# Fitting a helical minibinder to a VCBS domain-containing protein

A β-sheet surface rich in threonine, serine and aspartate poses a chemical problem. Its polar groups are already well served by water, and its short side chains offer little to wrap around. A binder must pay for the water it displaces, through hydrogen bonds, charge pairing or close nonpolar contact. Here the surface belongs to a VCBS domain-containing protein from Gammaproteobacteria, and the binder has 91 residues.

Target sequence: MDVDGKDADNTFRTDVAAVAHPTEGAPLGSLTITEGGAWTYNVDNSKVEYLGEGETKVETFVVKSVDGTEHTVTVTITGTNDKAIISGDAEGAVTEGNGNIVLSDSGTLTAVDVDGKDADNTFRTDVAAVAHPTEGAPLGSLTITEGGAWTYNVDNSKVEYLGEGETKVETFVVKSVDGTEHTVTVTITGTNDKRDHQRRCRGRSDRGQWQHRPE

Starting binder: SKEEQKKQKKIFYELLEEFVKKEDINKEELLKAAAKIAKEYGLNLKATQEQMEQYYEIIMKNIEGKSKEETKKFYKDYLKNLEEKRKALEQ

In silico complex, binder last:
Amino acid sequence: MDVDGKDADNTFRTDVAAVAHPTEGAPLGSLTITEGGAWTYNVDNSKVEYLGEGETKVETFVVKSVDGTEHTVTVTITGTNDKAIISGDAEGAVTEGNGNIVLSDSGTLTAVDVDGKDADNTFRTDVAAVAHPTEGAPLGSLTITEGGAWTYNVDNSKVEYLGEGETKVETFVVKSVDGTEHTVTVTITGTNDKRDHQRRCRGRSDRGQWQHRPE
Amino acid sequence: SKEEQKKQKKIFYELLEEFVKKEDINKEELLKAAAKIAKEYGLNLKATQEQMEQYYEIIMKNIEGKSKEETKKFYKDYLKNLEEKRKALEQ
Repeated sequence: MDVDGKDADNTFRTDVAAVAHPTEGAPLGSLTITEGGAWTYNVDNSKVEYLGEGETKVETFVVKSVDGTEHTVTVTITGTNDKAIISGDAEGAVTEGNGNIVLSDSGTLTAVDVDGKDADNTFRTDVAAVAHPTEGAPLGSLTITEGGAWTYNVDNSKVEYLGEGETKVETFVVKSVDGTEHTVTVTITGTNDKRDHQRRCRGRSDRGQWQHRPE
Repeated sequence: SKEEQKKQKKIFYELLEEFVKKEDINKEELLKAAAKIAKEYGLNLKATQEQMEQYYEIIMKNIEGKSKEETKKFYKDYLKNLEEKRKALEQ
């Protein structure tokens, strides 16, 4: 007695029957099985994102060995807090201008989960401004859409105190719908006309404060 | 990438500059132009239109109640600031 015929006893048909659940309906995923009985389950993450933390959906499949014996494979999908990966443009910049204008910049963030993509409506629209310990709250404001489009605005009058090349960095925290945080920073750069005036002779008509500029 | 982000900002500034030069921004025309630009450069359509609408709304808020002369000055100063930001990106 040499070979015991184990191969035939453990051989499976590769056709798989999905079983509809009475209240939850047909399985959202699919199951494949090898003739050796190794099975793999796959489901698009987008189809199960509706499951909250700890919520479950049970999916049932029937497979057969070659002798016709039925075996039930049950797959339980459990919702998790898969942290989104946030990428994209998280850096804004504005430069002091002239007049009573608004300074603006914008960018786009994308949030996807670890196993796939989540396209629309992936961000919360509430934004937290981060107060600087010595400079206080940001002078400007940032808004973000559910799609990750953000816009920053600040009145030019509020940043006129910045000298040439002087900067102020303003920080905002946004969140994907799963609570993953991401920081947007906006750099405000000031201007200073006085250096241009100092490049000219001051004993006559064409220097800063004692020279007329065209208006 | 950082380079792609700069190109996107440059495209947005150029679009805004074109409309601000008219000194009378039509929202529907701006959003149509935003959609065209999004298709041309492979940008997210929804995000692009949302950003342009946000620019429109903040501009309108800032000129609300201003005289024709004050509005013209706002557009002139705003346009100059946009041009400077765009040039800074090109460096």

All structures and outcomes here are computed, so each verdict rests on a prediction and none on an assay.

At the start, binder helix 1 faces target D89, E91 and D105. Helix 3 crosses the strands bearing target S106, T145 and T151, and helix 4 lies beside the target loop containing N98 and I101. Each trial is compared with the parent, the best design up to that point. Substituted positions always belong to the binder.

## The central strands and the neighboring loop

Trial 1 combines A47→H and D77→R, and the predicted grip on the target loosens sharply. In the parent, A47 grazes target T108 and A149, while D77 rests against target N98. Both replacements are larger, and one reverses a charge. The variant cannot be placed reliably on the target, so neither can be singled out.

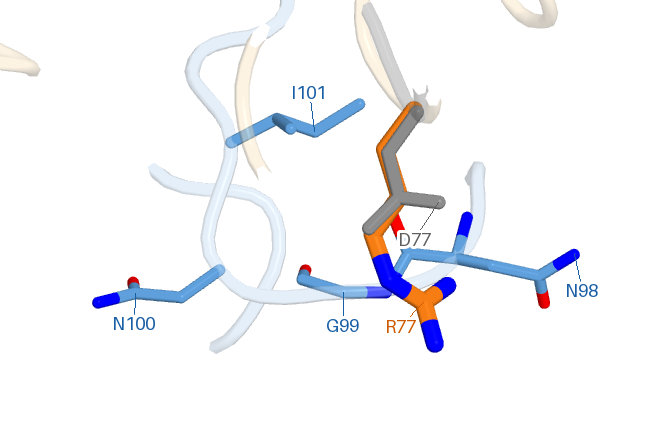
D77→R near target N98 and I101, with the variant laid onto the parent's pose; close-ups show the old side chain in gray, the new one in orange and target residues in blue. Only one of the repeated predictions is pictured each time, with dashes for its possible hydrogen bonds; the text goes by what most predictions agree on, which may be fewer bonds.

Trial 2 makes Q54→I and F74→Y, which greatly lowers predicted affinity. Binder Q54 hydrogen-bonds to target T151, and F74 leans on target I101. Isoleucine cannot make that bond, and tyrosine brings a hydroxyl toward a nonpolar neighbor. Either might matter, but there is no dependable model of the complex to check.

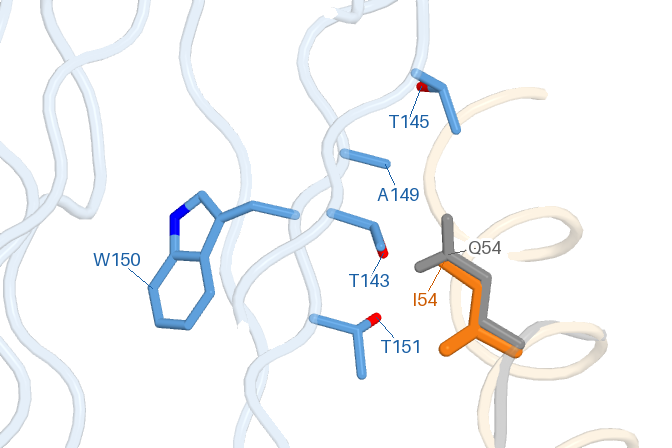
Q54→I near target T145 and T151, with the variant laid onto the parent's pose.

For trial 3, Q51→R with Y78→F, the computed verdict is a severely impaired binder. Binder Q51 sits against target S106 and A149, bonding to T108 and the G107 backbone. Binder Y78 covers target I101 and V102. A long, charged arginine may fit poorly among such small residues, though the binding mode is unresolved and the lost tyrosine hydroxyl could also contribute.

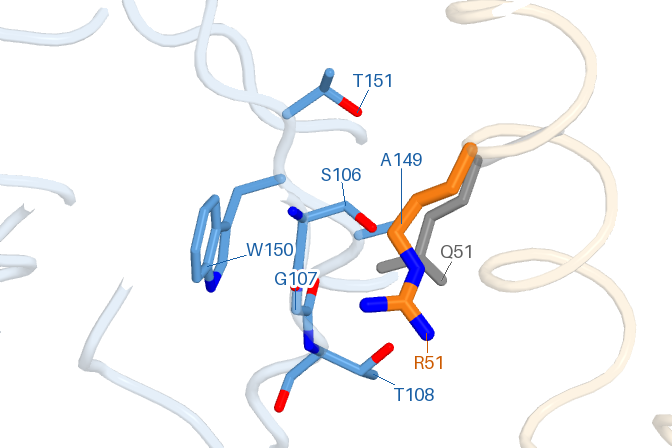
Q51→R near target S106, T108 and A149, with the variant laid onto the parent's pose.

In trial 4, D77→Y alone loosens the modelled grip. The ring leaves target N98 to contact G97 and I101 and bond to the T95 backbone. Elsewhere, binder Q5 and K9 gain some contact, but Q51 loses its bond to target G107 and its contact with A149, and Y55 slips off target S104. Accommodating the ring at the edge may unsettle the center.

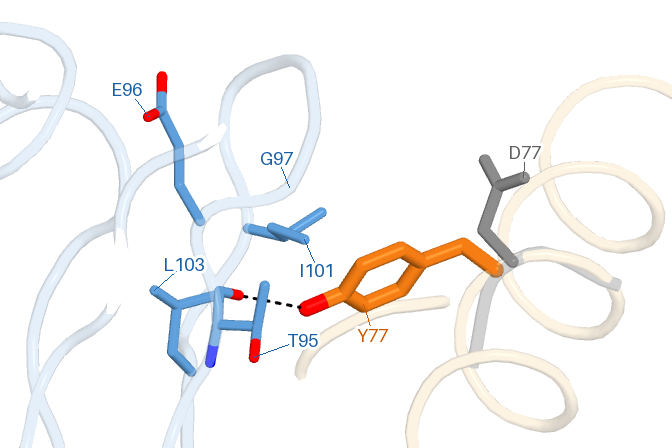
D77→Y near target T95, G97 and I101, with the old binder laid onto the new pose.

Trial 5 pairs Q54→L with I58→Y, and predicted affinity falls steeply. Leucine gives up the bond to target T151, while tyrosine puts a large ring where I58 fits against target V102 and N153. Crowding is plausible, but no trustworthy pose emerges to separate the two effects.

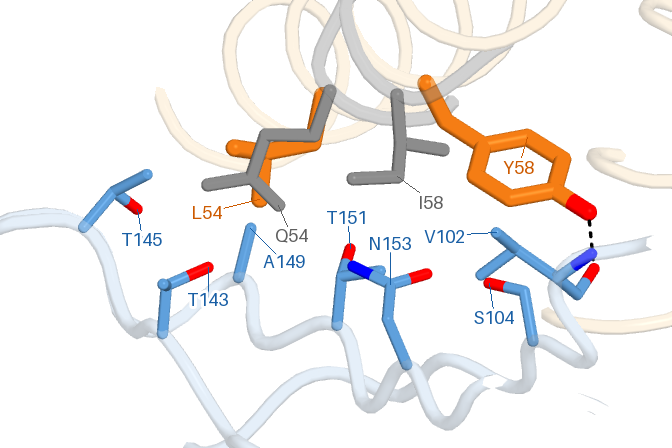
Q54→L and I58→Y near target V102, T151 and N153.

## The strand around target D105

Trial 6 introduces Y13→K, Y55→R and D77→K, giving a heavily impaired binder in the prediction. In the parent, Y13 bonds to target D105, D77 touches target N98, and Y55 lies over target S104 and S106, bonding to both the side chain and backbone of S106. The variant finds no convincing placement. Added positive charge is apparently not enough, even on an acidic target.

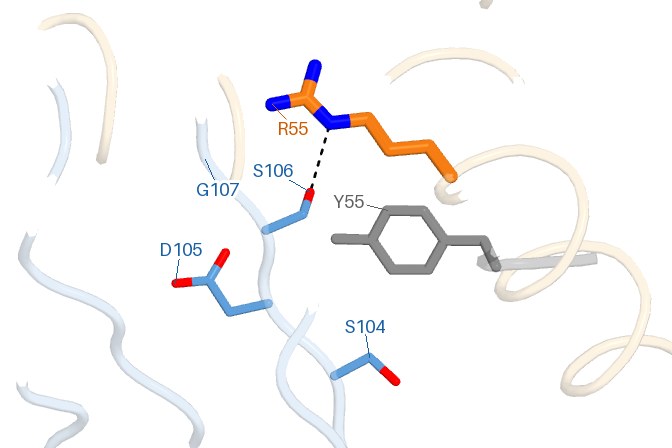
Y55→R near target S104, D105 and S106.

With Q51→E, N62→Y and K85→I in trial 7, the predicted grip becomes far looser. Glutamate cannot donate hydrogen bonds as Q51 does, and isoleucine cannot replace the bond from K85 to the target S104 backbone. Tyrosine enlarges a side chain that touches target V102. The complex is too uncertain to show which change is costly.

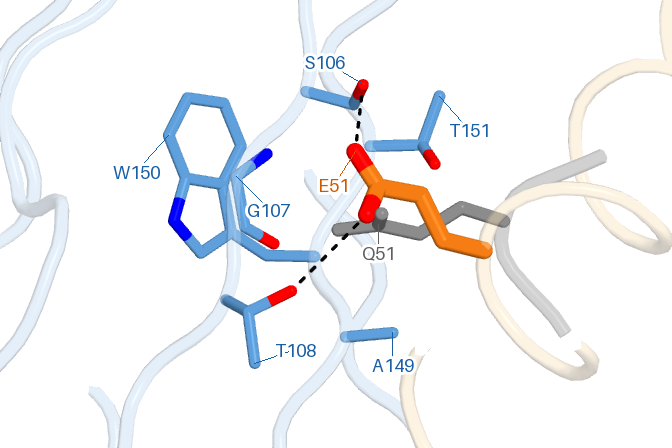
Q51→E near target G107, T108 and A149.

Trial 8 makes Y13→F and N81→G, which sharply lowers computed affinity. Phenylalanine lacks the hydroxyl that bonds to target D105. Glycine removes the N81 side chain, which bonds to the target T95 backbone and touches I101, and it also tends to destabilize helices. No reliable pose is available to test these explanations.

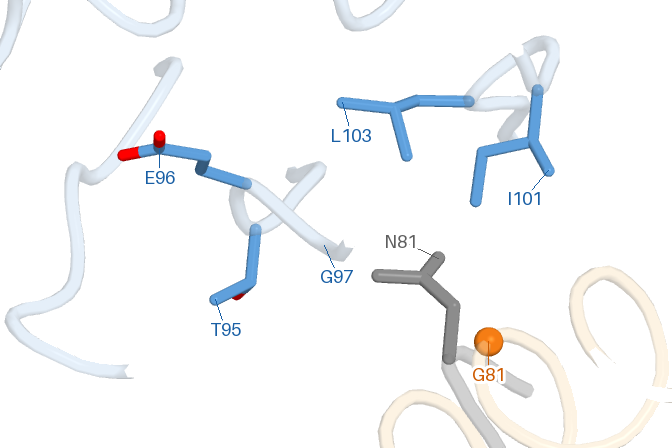
N81→G near target T95 and I101.

Trial 9 tests Y13→I alone, and the predicted verdict is an improved binder. Isoleucine loses the bond to target D105 and makes no lasting target contact. However, binder K85 gains a salt bridge to D105 and a bond to the target A93 backbone, and Q51 gains one to the target W150 backbone. Removing the ring may let lysine reach the aspartate. The tyrosine's bond is thus dispensable, and its loss is unlikely to explain trials 6 and 8 by itself. This variant becomes the parent.

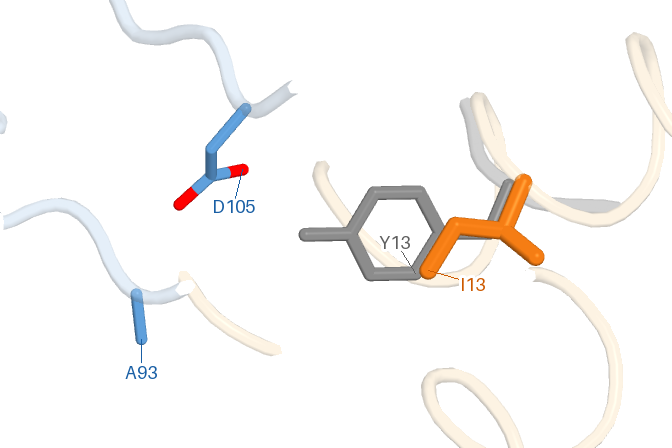
Y13→I near target A93 and D105.

## Helix 3 along the sheet

In trial 10, A47→Q, N62→Y and K80→Q together tighten the modelled grip. Q47 reaches further than alanine, settling against target T108 and A149 and bonding to the G147 backbone. Y62 keeps target V102, adds I101 and D155, and hydrogen-bonds to D155. Q80, like the lysine before it, only brushes target N98. Binder K9 and Y55 lose bonds to the target S106 backbone, but the wider reach at both ends of helix 3 may outweigh that. All three substitutions are carried forward, with the credit undivided.

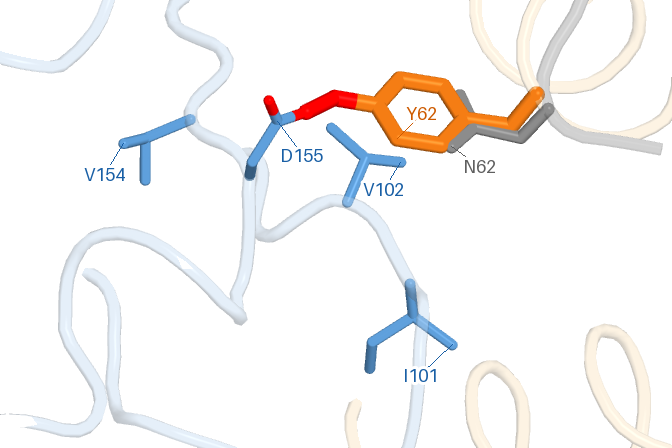
N62→Y near target I101, V102 and D155.

Trial 11 combines I58→T, D77→Y and Y78→W, and predicted affinity drops. T58 keeps target V102 and bonds to N153, Y77 lies against target N98 and G99, and W78 adds target I101 and a bond to the V102 backbone. Binder K85 loses its bond to the target S104 backbone. The new contacts do not explain the decline, although D77→Y is also unfavorable alone in trial 4. The parent stays.

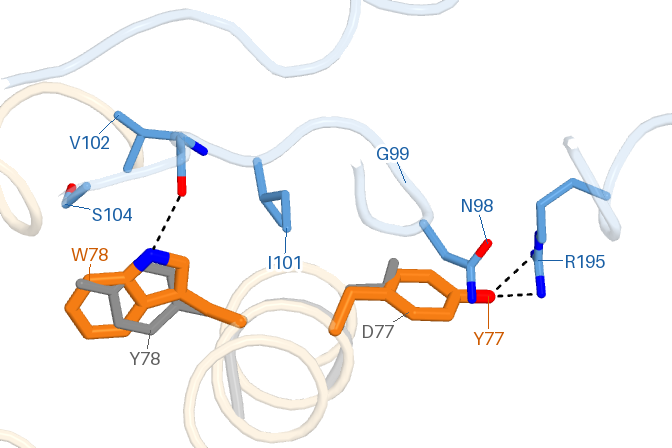
D77→Y and Y78→W near target N98, G99, I101 and V102.

For trial 12, Q51→I with Q54→L, the computed verdict is an improved binder. Q51 gives up bonds to the target G107 and W150 backbones, and I51 instead fits against S106, G107, T108 and A149. Q54 gives up bonds to target T143 and T151, and L54 nestles against T145, W150 and T151. Binder K85 again loses its S104 bond.

Threonine methyl groups and alanine can make a polar-looking sheet a good partner for aliphatic side chains, which also shed water more cheaply than glutamine. That probably explains the gain. Q54→L also appears in trial 5, so its different companion or parent may account for that result. Both substitutions join the parent.

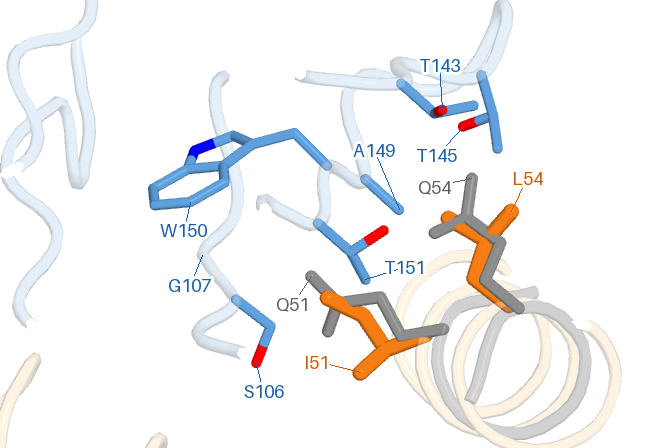
Q51→I and Q54→L near target S106, A149, T145 and T151.

## The rim near target D155 and A93

Trial 13 reverses an earlier substitution with Y62→N, and the predicted grip neither tightens nor loosens appreciably. Asparagine keeps target V102 but loses I101 and D155, including the hydrogen bond. The ring's contacts therefore seem to add little in this parent, which hints that trial 10 owes more to its other changes. Y62 is retained.

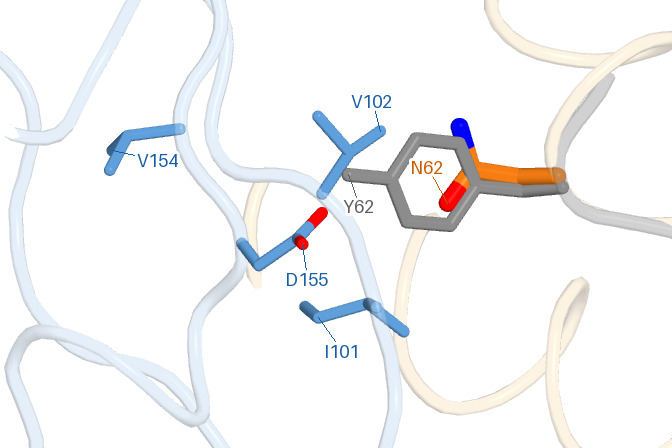
Y62→N near target I101, V102 and D155.

Trial 14 makes F12→Y and K85→R, leaving predicted affinity about unchanged. F12 only skims target S106, whereas Y12 touches T108, and binder K9 regains its bond to the S106 backbone. R85 preserves both the salt bridge to target D105 and the bond to the A93 backbone, suggesting that either basic residue can serve. Neither substitution is kept.

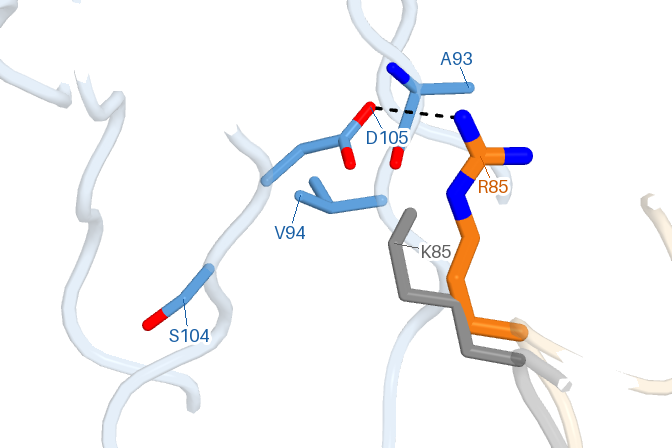
K85→R near target A93 and D105.

For Y62→F in trial 15, the modelled verdict is an essentially equivalent binder. The ring loses target D155 and lies against N100, I101 and V102. Binder I58 gains contact with target T151, and F74 with V102. As in trial 13, the bond to D155 appears optional, perhaps because water competes for it. The parent is unchanged.

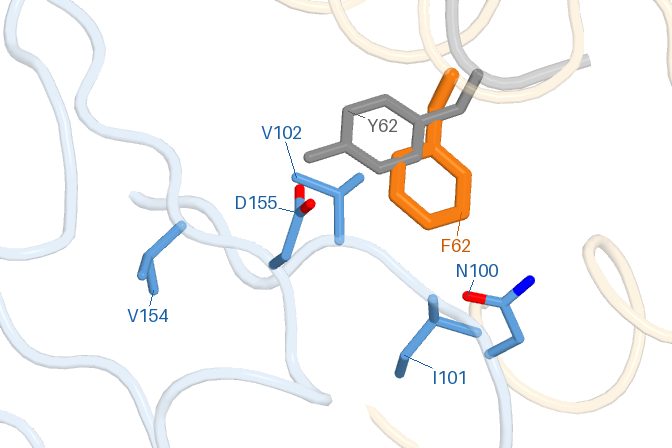
Y62→F near target N100, I101, V102 and D155.

## The flanks of the site

In trial 16, E50→D, F74→L and Y78→I greatly loosen the predicted grip. D50 still touches and bonds to target T145, as glutamate does. L74 only grazes target N100 and I101, where F74 sits firmly against I101, and I78 moves from target V102 to I101. Thinner cover of this nonpolar pair is the likeliest cause, though no substitution is isolated. None is kept.

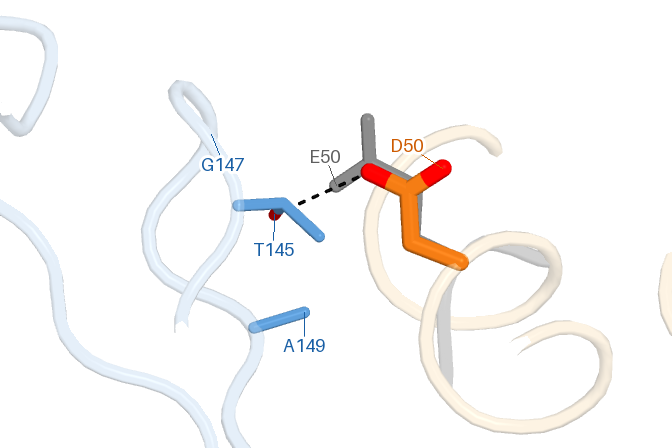
E50→D near target T145, G147 and A149.

Trial 17 introduces K9→L, L54→A and K85→I, and computed affinity falls far below the parent's. K9 forms salt bridges with target D89 and D105 and bonds to the E91 backbone, while K85 also pairs with D105. Their replacements can do none of this, and alanine is too short to fill the space of L54 against target T145, W150 and T151. The variant has no credible pose, so the shares of the loss are unknown.

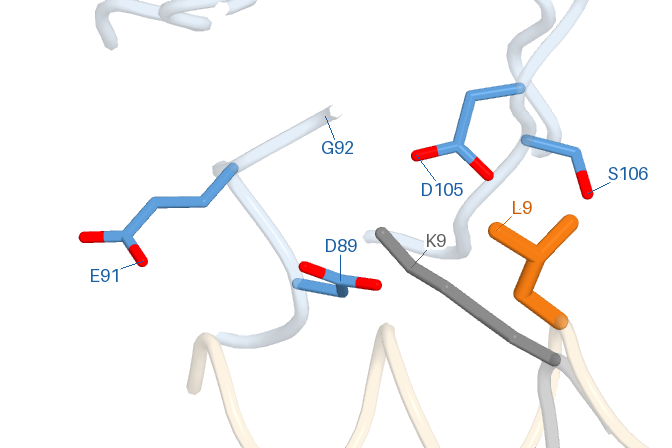
K9→L near target D89, E91 and D105, with the variant laid onto the parent's pose.

## What this target wants from a binder

The best design is the one from trial 12, carrying Y13→I, A47→Q, Q51→I, Q54→L, N62→Y and K80→Q. It is predicted to bind far better than the starting design, with a confidently modelled interface.

Final binder: SKEEQKKQKKIFIELLEEFVKKEDINKEELLKAAAKIAKEYGLNLKQTQEIMELYYEIIMKYIEGKSKEETKKFYKDYLQNLEEKRKALEQ

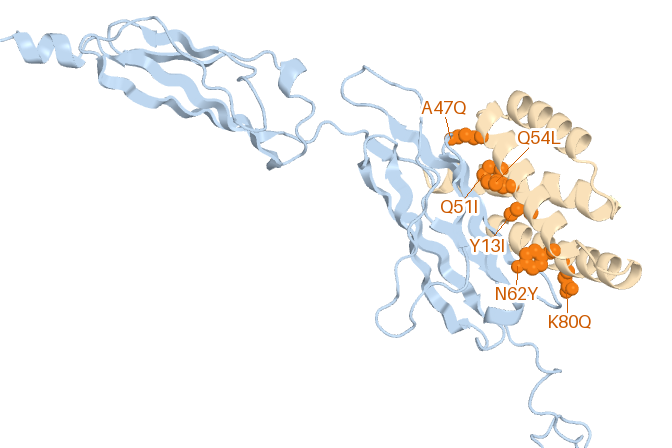
The whole final complex, with the target in pale blue, the binder in pale orange and side chains that differ from the start as orange spheres.

The predictions favor an aliphatic center on helix 3, with binder I51 and L54 against the sheet's small side chains, alongside Y55 over target S106 and I58 against target V102. Polar residues border it: binder Q47 reaches the target backbone at L109 and G147, and E50 bonds to target T145.

They also favor positive charge where it meets a specific acid. Binder K2 pairs with target E91, K9 with D89 and D105, and lysine or arginine at 85 with D105. At binder position 13, isoleucine is preferred to tyrosine despite making no steady contact. On helix 4, the favored designs keep aromatic F74 and Y78 over target I101 and V102, and N81 bonded to the target T95 backbone. Binder position 62 accepts tyrosine, phenylalanine or asparagine.

The clearest single substitution to avoid is D77→Y. Charged residues at 51, smaller side chains at 74 and 78, and nonpolar replacements for K9 or K85 also fare badly in the predictions, though only in combination with other changes. Throughout, how well a side chain suits its surroundings is a better guide to predicted affinity than whether it adds a hydrogen bond.